# Side-chain swaps in a minibinder against a Mycena P-loop hydrolase

The target was a P-loop containing nucleoside triphosphate hydrolase protein from Mycena.

Target sequence: MDHLRVAVLGDEKVGRESFGSQFAMGRIMDNYDAGDPTQLEERDPYRRKITVDGKECFISIVTHESIPPANGDADAIVLMYSVTSRSSFEHLETHATAQKARYPDAVVILVGNRLDADQNPLDVTVEWRRRQVSTEEGEAAAQRLGYPFAETSAKTGEGVHAVIEELVGVVRARRKKPEKKGKRRRSVHCLIM

Starting binder: QEEEDARLLREFAREEREFFAYELKENPDASEGEVEMWARRARGRIARFARALRRRRARRARR

This is the structural model for those sequences.
Amino acid sequence: MDHLRVAVLGDEKVGRESFGSQFAMGRIMDNYDAGDPTQLEERDPYRRKITVDGKECFISIVTHESIPPANGDADAIVLMYSVTSRSSFEHLETHATAQKARYPDAVVILVGNRLDADQNPLDVTVEWRRRQVSTEEGEAAAQRLGYPFAETSAKTGEGVHAVIEELVGVVRARRKKPEKKGKRRRSVHCLIM
Amino acid sequence: QEEEDARLLREFAREEREFFAYELKENPDASEGEVEMWARRARGRIARFARALRRRRARRARR
Repeated sequence: MDHLRVAVLGDEKVGRESFGSQFAMGRIMDNYDAGDPTQLEERDPYRRKITVDGKECFISIVTHESIPPANGDADAIVLMYSVTSRSSFEHLETHATAQKARYPDAVVILVGNRLDADQNPLDVTVEWRRRQVSTEEGEAAAQRLGYPFAETSAKTGEGVHAVIEELVGVVRARRKKPEKKGKRRRSVHCLIM
Repeated sequence: QEEEDARLLREFAREEREFFAYELKENPDASEGEVEMWARRARGRIARFARALRRRRARRARR
């Protein structure tokens, strides 16, 4: 059984905490209480066991800068922005540079998270959420950075498991063949939603 | 629904114990303090899950 250490990075309020809690709690919880931030024992990685390609894997996810991954390293990075926050999207390269320096060997996926209207419904005159970053813009940024891309809703759970499962697959492939990896099929099967 | 919530909590707690056992196996040199910290965090995650289940049940009962 393997263990995937994931760090979720990006601006504050893009949904990093909700991503971790939605993965660990599933669709049971709309309002997961992550605990009192002043109680260090309650600010710990989100954890869950899943099965990917018939093989079990432990997943741990850190979403806060003060809680490092196990042994101070990450196997995978979720680089996150909010589709309702242009500024979080514009900050992506700063975060990408910082994470590359801190976790040089980690596998990265770019994630555009959809925040629900509950976050700031004021002055909304239509019945749908205000999007500021198109899917196409996110896809283009991922292509420039050389990362796979996904959009998620951390509140509803849409896309959250798929992101983690893709990261498991990519990391497992890298671990089995850490030298030159030329399997084109893996690239084809790592579809961006 | 209370019976389903109890089942979900038991399953969640089982996974936490499996993860704890995995951490012990992969870190044979861990200090007693580190092991105690892992156990405390696992109990904390279980307690937070239980609270979330109770809050969901309370919301459903108020409809």

Every effect reported here rests on a computed assessment of a predicted structure, and nothing was measured.

## R59S

Binder Arg59, on the second helix, formed a salt bridge with Asp30 in a target loop. According to the model, swapping it for serine left binding about the same. Ser59 had no lasting contact with the target, while binder Glu16 gained a salt bridge to target Arg47. The lost bridge may have been worth little, as is common for exposed ion pairs. The starting binder remained the best design so far.

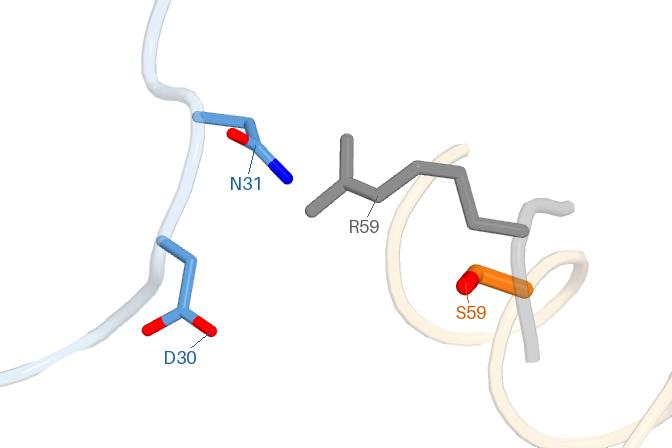
R59S near target Asp30 and Asn31, with the old side chain in gray, the new one in orange and target residues in blue. Only one of the repeated predictions is pictured each time, with dashes for its possible hydrogen bonds; the discussion ignores those that don't recur across predictions.

## R45N

Binder Arg45, also on the second helix, lay against target Asp44 and Arg47, pairing with the first but bringing its positive charge close to the second. The swap to asparagine made the binder a stronger predicted partner. Asn45 hydrogen-bonded to the backbone of target Pro45, and binder Arg41 settled against the same proline. Relief of the repulsion with Arg47 probably outweighed the lost salt bridge. R45N was carried forward.

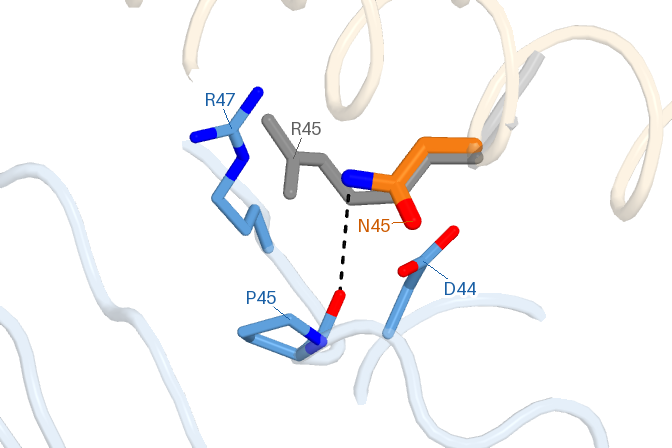
R45N with target Asp44, Pro45 and Arg47, the old binder laid onto the new pose.

## F19I

Binder Phe19, on the first helix, rested on target His3, Arg47 and Phe58, all in strands. With isoleucine there, predicted binding was far worse. The model found no reliable placement for the binder, so there were no new contacts to read. This version of the interface may have depended on the broad aromatic ring to seat the helix. Phe19 stayed.

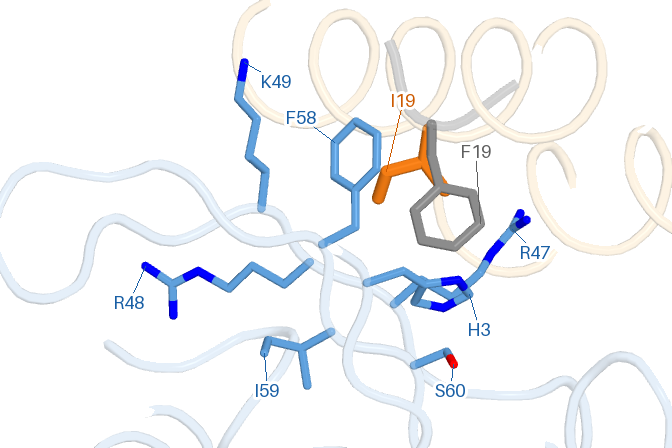
F19I among target residues including His3, Arg47 and Phe58.

## R48S

Binder Arg48 reached from the second helix to target Met25, Glu42, Asp44 and Tyr46, and hydrogen-bonded to the backbone of Glu42, Asp44 and Pro45. Swapping it for serine moved predicted binding downward. Ser48 touched only target Arg43, and binder Arg51 lost its salt bridge to target Glu42. Serine was probably too short to replace either the packing or the backbone bonds, and the swap was dropped.

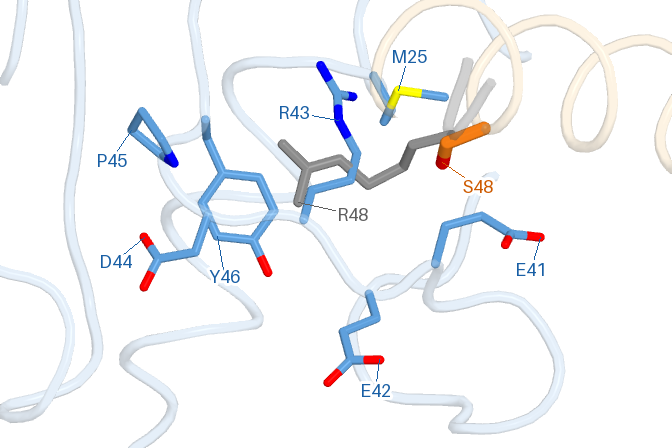
R48S with the target's Met25 and its stretch from Glu41 to Tyr46.

## E16D and R48V

This design shortened binder Glu16, the partner of target Arg47, to aspartate, and put valine in place of binder Arg48, with its backbone bonds around target Glu42. The model indicated about the same binding as for the best design so far.

Asp16 kept the salt bridge, and Val48 lay against target Met25, Asn31 and Tyr46. The binder shifted, gaining salt bridges from its Asp5 and Glu11 to target Arg27 and Arg48, but losing the one from its Glu23 to target Arg47. The new arrangement may have compensated for the missing arginine. Neither swap was kept.

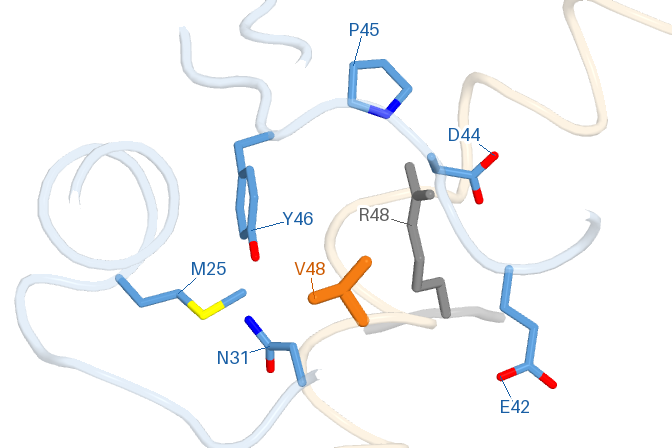
R48V with target residues including Met25, Asn31, Glu42 and Tyr46.

## F19L

Leucine was swapped in for binder Phe19, whose ring lay on target His3, Arg47 and Phe58. The result was a far weaker predicted binder, again with no dependable pose. Leucine and isoleucine branch differently yet fared alike, which suggested that hydrophobicity alone could not replace the ring in this background. The R45N design remained the best so far.

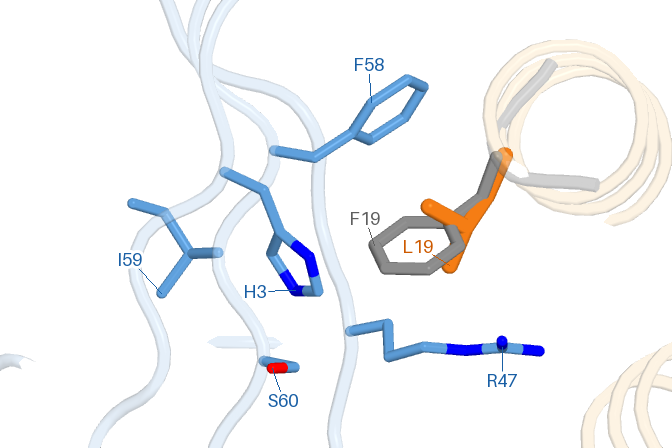
F19L among target residues including His3, Arg47 and Phe58.

## F12M and E16Q

Two swaps were made on the first helix. Binder Phe12, which only grazed target Ala24, Arg27 and Arg47, became methionine, and binder Glu16, paired with target Arg47, became glutamine. This variant was expected to bind the target better.

Met12 lay against target Arg48, and Gln16 hydrogen-bonded to both the side chain and the backbone of target Arg47. Binder Glu15 also gained packing and a salt bridge with target Arg48. The helix seemed to fit this strand more closely, helped perhaps by a flexible methionine and by an amide that can both donate and accept hydrogen bonds. Neither swap could be credited alone, and both were carried forward.

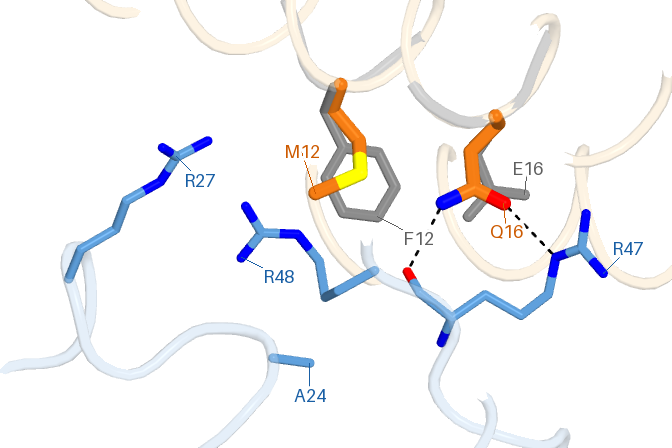
F12M and E16Q with target Ala24, Arg27, Arg47 and Arg48.

## Q16E and A42G

Binder Gln16, hydrogen-bonded to target Arg47, went back to glutamate, while binder Ala42, which just brushed the same arginine, became glycine. The net effect on predicted binding was roughly nil.

Glu16 restored the salt bridge and Gly42 made no stable contact. The binder shifted, picking up salt bridges through its Asp5 and Glu11 and giving up the one through Glu23. Position 16 thus appeared able to serve Arg47 with either an acid or an amide, although the second swap and the shift blurred the comparison. The best design so far was unchanged.

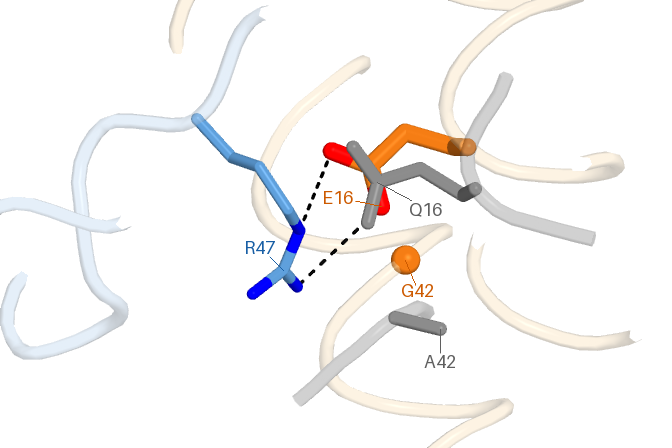
Q16E and A42G beside target Arg47.

## F19I and N45T

Binder Phe19, then touching target His3, Arg47, Phe58 and Ile59, was swapped for isoleucine. Binder Asn45, bonded to the backbone of target Pro45 and Arg47, became threonine. According to the model, the pair increased binding.

Ile19 nestled against target Arg47, Arg48, Lys49 and Phe58, while Thr45 scarcely reached Arg47. Binder Glu23 gained contact with target Phe58, and binder Arg41 with target Asp44 and Arg47. F19I had been very costly earlier, so its effect evidently depended on its neighbors. Met12, Gln16, Thr45 or some combination may have let the helix sit where a smaller side chain fitted. Both swaps were carried forward.

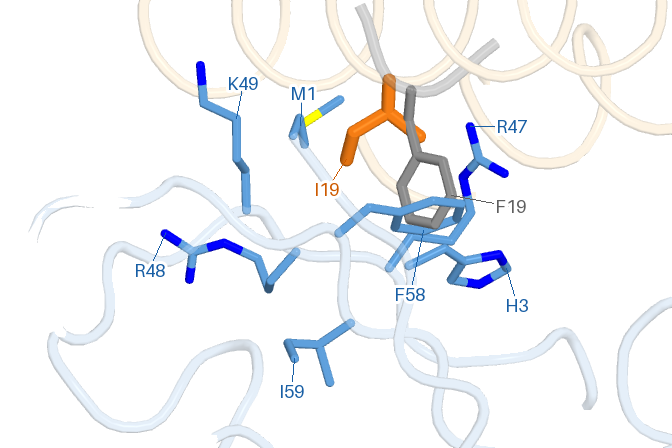
F19I with target residues including His3, Arg47, Arg48, Lys49 and Phe58.

## G44K

Binder Gly44, on the second helix, had no regular contact with the target. Lysine in its place made the binder weaker in the prediction. Lys44 only skimmed target Asp44, and binder Arg48 lost its hydrogen bond to the backbone of target Glu42. The added bulk or charge may have disturbed that nearby arginine without earning a salt bridge of its own. Gly44 was retained.

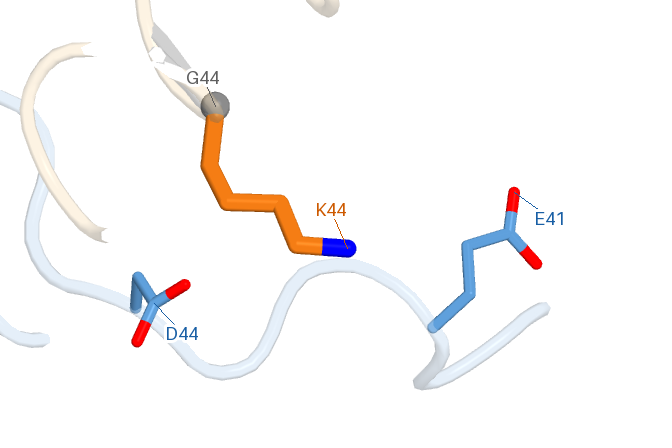
G44K near target Glu41 and Asp44.

## I19M and R40V

Methionine replaced binder Ile19, seated on target Arg47, Arg48, Lys49 and Phe58, and valine replaced binder Arg40, which formed a salt bridge with target Asp44. This variant was predicted to bind worse.

Met19 kept Arg47 and Phe58 but no longer reached the target's Arg48 or Lys49. Val40 made no lasting contact, and binder Arg41 came away from target Asp44 and Arg47. Poorer packing at 19 or the lost charge pair at 40 could each have explained the decline. Neither swap was kept.

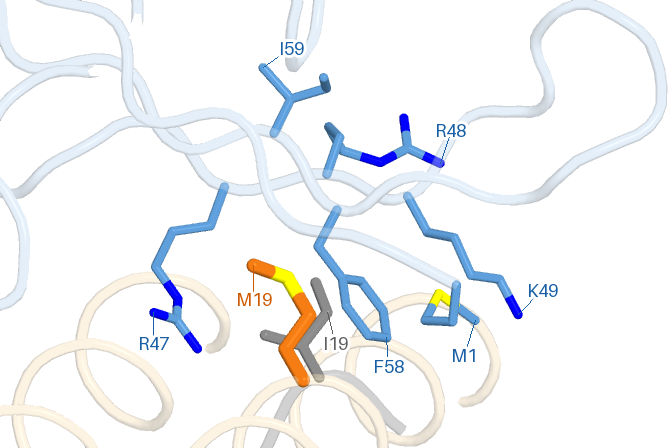
I19M with target residues including Arg47, Arg48, Lys49 and Phe58.

## R48Q and F49T

Binder Arg48, which paired with target Glu42 and bonded to the backbone of Glu42 and Asp44, became glutamine. Binder Phe49, resting on target Ile28, became threonine. Predicted binding went sharply downward.

Gln48 held on to the Glu42 backbone but could not form the salt bridge, and Thr49 made only glancing contact with target Met25 and Ile28. Binder Arg40 also lost its bridge to target Asp44. Weakening a polar anchor and a hydrophobic contact together probably loosened the second helix. The design was set aside.

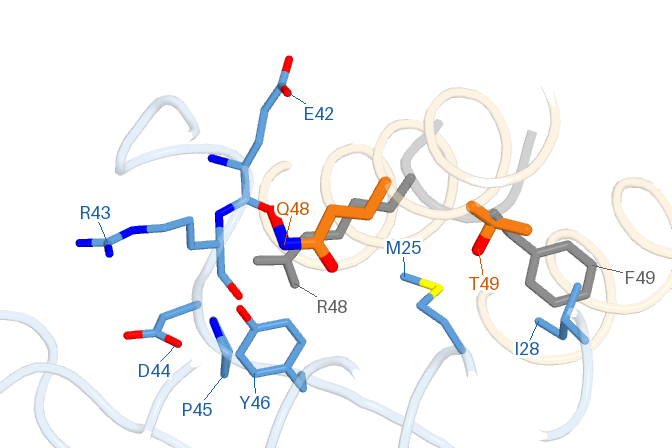
R48Q and F49T with target residues including Met25, Ile28, Glu42 and Asp44.

## E15F and A42R

Binder Glu15 formed a salt bridge with target Arg48 and a hydrogen bond to the backbone of target Lys49, while binder Ala42 lightly touched target Arg47. They became phenylalanine and arginine, respectively. The model pointed to a large decrease in binding and could not place the binder with confidence. Removing an acid from this basic strand and adding a positive charge beside it were both plausible causes. Both swaps were discarded.

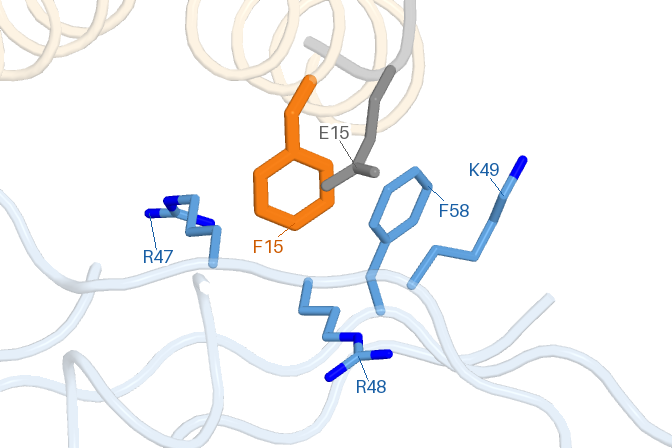
E15F with target Arg47, Arg48, Lys49 and Phe58.

## Y22N and F49E

Binder Tyr22, which covered target Met1, Asp2, His3 and Phe58, was swapped for asparagine, and binder Phe49, on target Ile28, for glutamate. The two swaps left a far poorer predicted binder, with no trustworthy pose. Each helix had traded an aromatic ring for a smaller polar group, probably at the expense of buried surface, but the shares could not be separated. The best design so far stood.

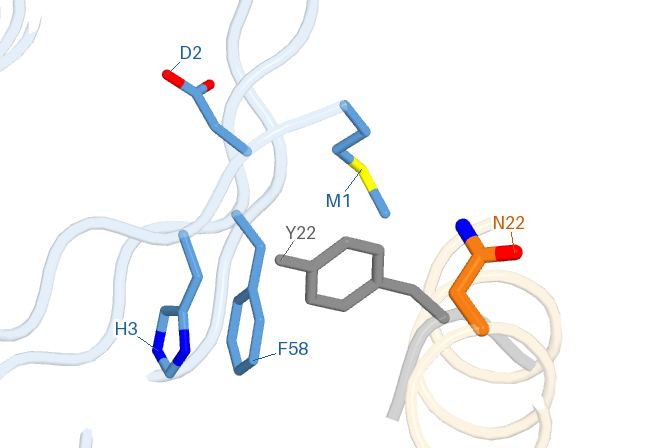
Y22N with target Met1, Asp2, His3 and Phe58, the variant laid onto the earlier design's pose.

## R48H and R55Y

Histidine replaced binder Arg48, the partner of target Glu42 and Asp44, and tyrosine replaced binder Arg55, which had no consistent target contact. This variant was expected to bind far worse.

His48 turned to target Met25 and Arg43 and hydrogen-bonded to target Tyr32, while Tyr55 hardly met target Asp36. Binder Ala52 and Leu53 both left target Ile28. Shorter and mostly neutral, histidine may have been unable to hold the helix in place as arginine had, though Tyr55 could have contributed. Neither swap was kept.

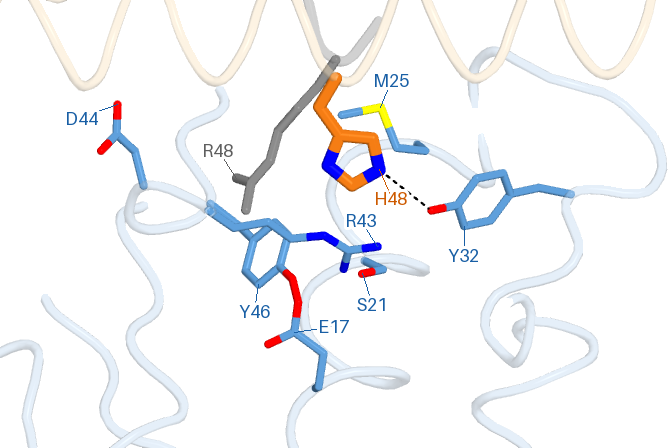
R48H with target residues including Met25, Tyr32, Arg43 and Asp44.

## R51Q and A52N

Binder Arg51, in a salt bridge with target Glu42, became glutamine, and binder Ala52, tucked against target Ile28, became asparagine. Predicted binding fell steeply.

Gln51 had no stable partner, and Asn52 lay against target Met29 and Tyr32. Binder Leu53 moved from target Ile28 to Met29, and binder Arg48 lost its backbone bonds. A larger polar residue at 52 may have displaced the helix just as the tether at 51 was removed. The design was dropped.

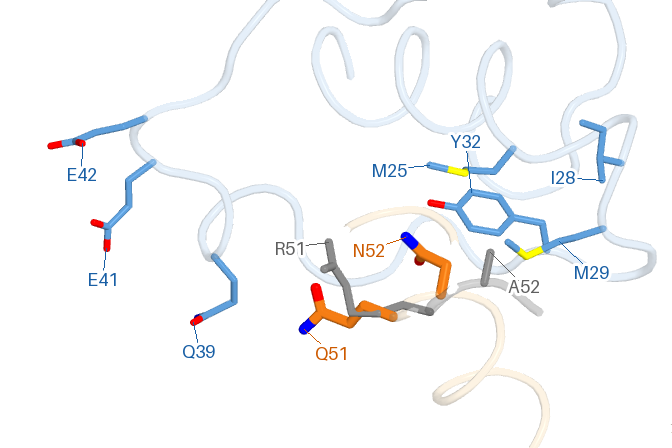
A52N and R51Q with target residues including Ile28, Met29, Tyr32 and Glu42.

## E23D and A58E

Binder Glu23, which paired with target Arg47 and lay against target Phe58, was shortened to aspartate. Binder Ala58, with no settled target contact, became glutamate. According to the model, binding decreased greatly.

Asp23 kept the salt bridge but lost Phe58, and Glu58 found no partner. Binder Gln16 lost its hydrogen bond to the side chain of target Arg47, while binder Ile19 and Tyr22 lost target Lys49 and Asp2, respectively. The losses clustered on the first helix, pointing toward position 23. Neither swap was carried forward.

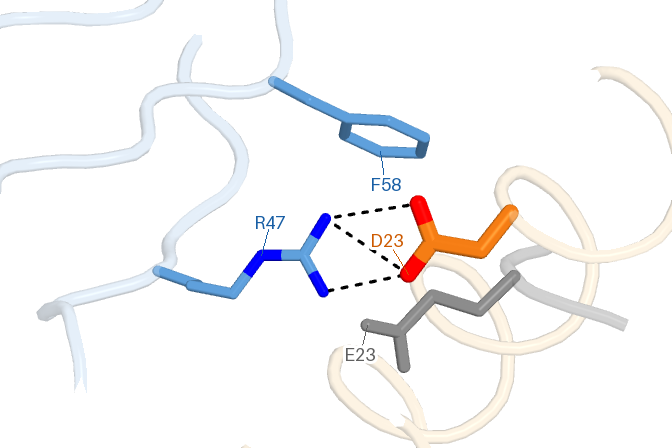
E23D with target Arg47 and Phe58, from the design that also carried A58E.

## E23D

Here binder Glu23, which touched target Arg47 and Phe58, was swapped for aspartate alone. This too gave a far weaker predicted binder. The salt bridge survived, and the same contacts of binder Gln16, Ile19 and Tyr22 disappeared, so A58E was not needed for the decline. With one methylene fewer, aspartate probably could reach Arg47 only by drawing the arginine or the helix out of position. Glu23 stayed.

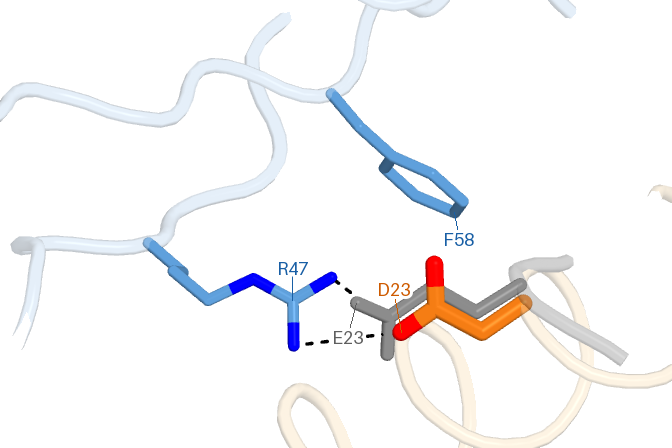
E23D on its own, with target Arg47 and Phe58.

## What the predictions favor

The best design overall came from the F19I and N45T step and differed from the start by F12M, E16Q, F19I and R45T. Its predicted binding was far better than the starting binder's, and its interface was modelled with confidence.

Final binder: QEEEDARLLREMAREQREIFAYELKENPDASEGEVEMWARRARGTIARFARALRRRRARRARR

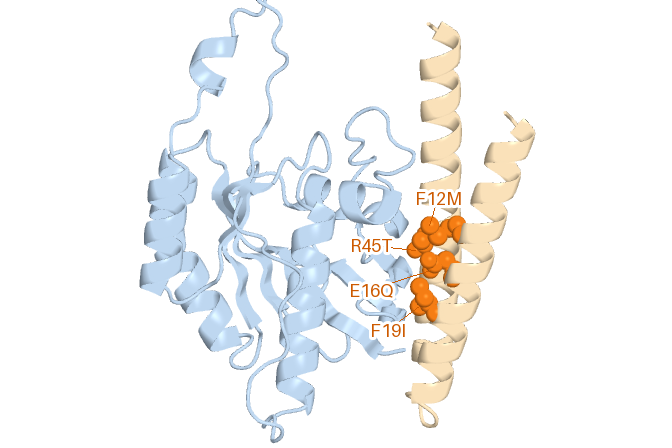
The whole final complex, with the target in pale blue, the binder in pale orange and the side chains that differ from the start as orange spheres.

On the first helix, the predictions favor acids and hydrogen-bonding groups facing the target's basic strand, Arg47 to Lys49: Glu15, Glu18, glutamine or glutamate at 16, and a full-length glutamate at 23. Met12 against target Arg48 and Tyr22 over the target's N-terminus and Phe58 supplied packing. Position 19 called for a hydrophobe matched to its background, with isoleucine favored only alongside Met12, Gln16 and Thr45.

On the second helix, they favor arginines at 40, 48 and 51 facing target Glu42 and Asp44, a small neutral residue at 45 and glycine over lysine at 44. They also favor nonpolar Phe49, Ala52 and Leu53 around target Ile28. Much of this evidence came from paired swaps, and Arg59 looked dispensable in the starting binder.

The changes to avoid, by these predictions, are adding positive charge beside target Arg47, placing polar groups against target Ile28, and shortening binder Glu23 or Arg48. Only one design lost that arginine without a predicted cost, and it bound in a shifted pose.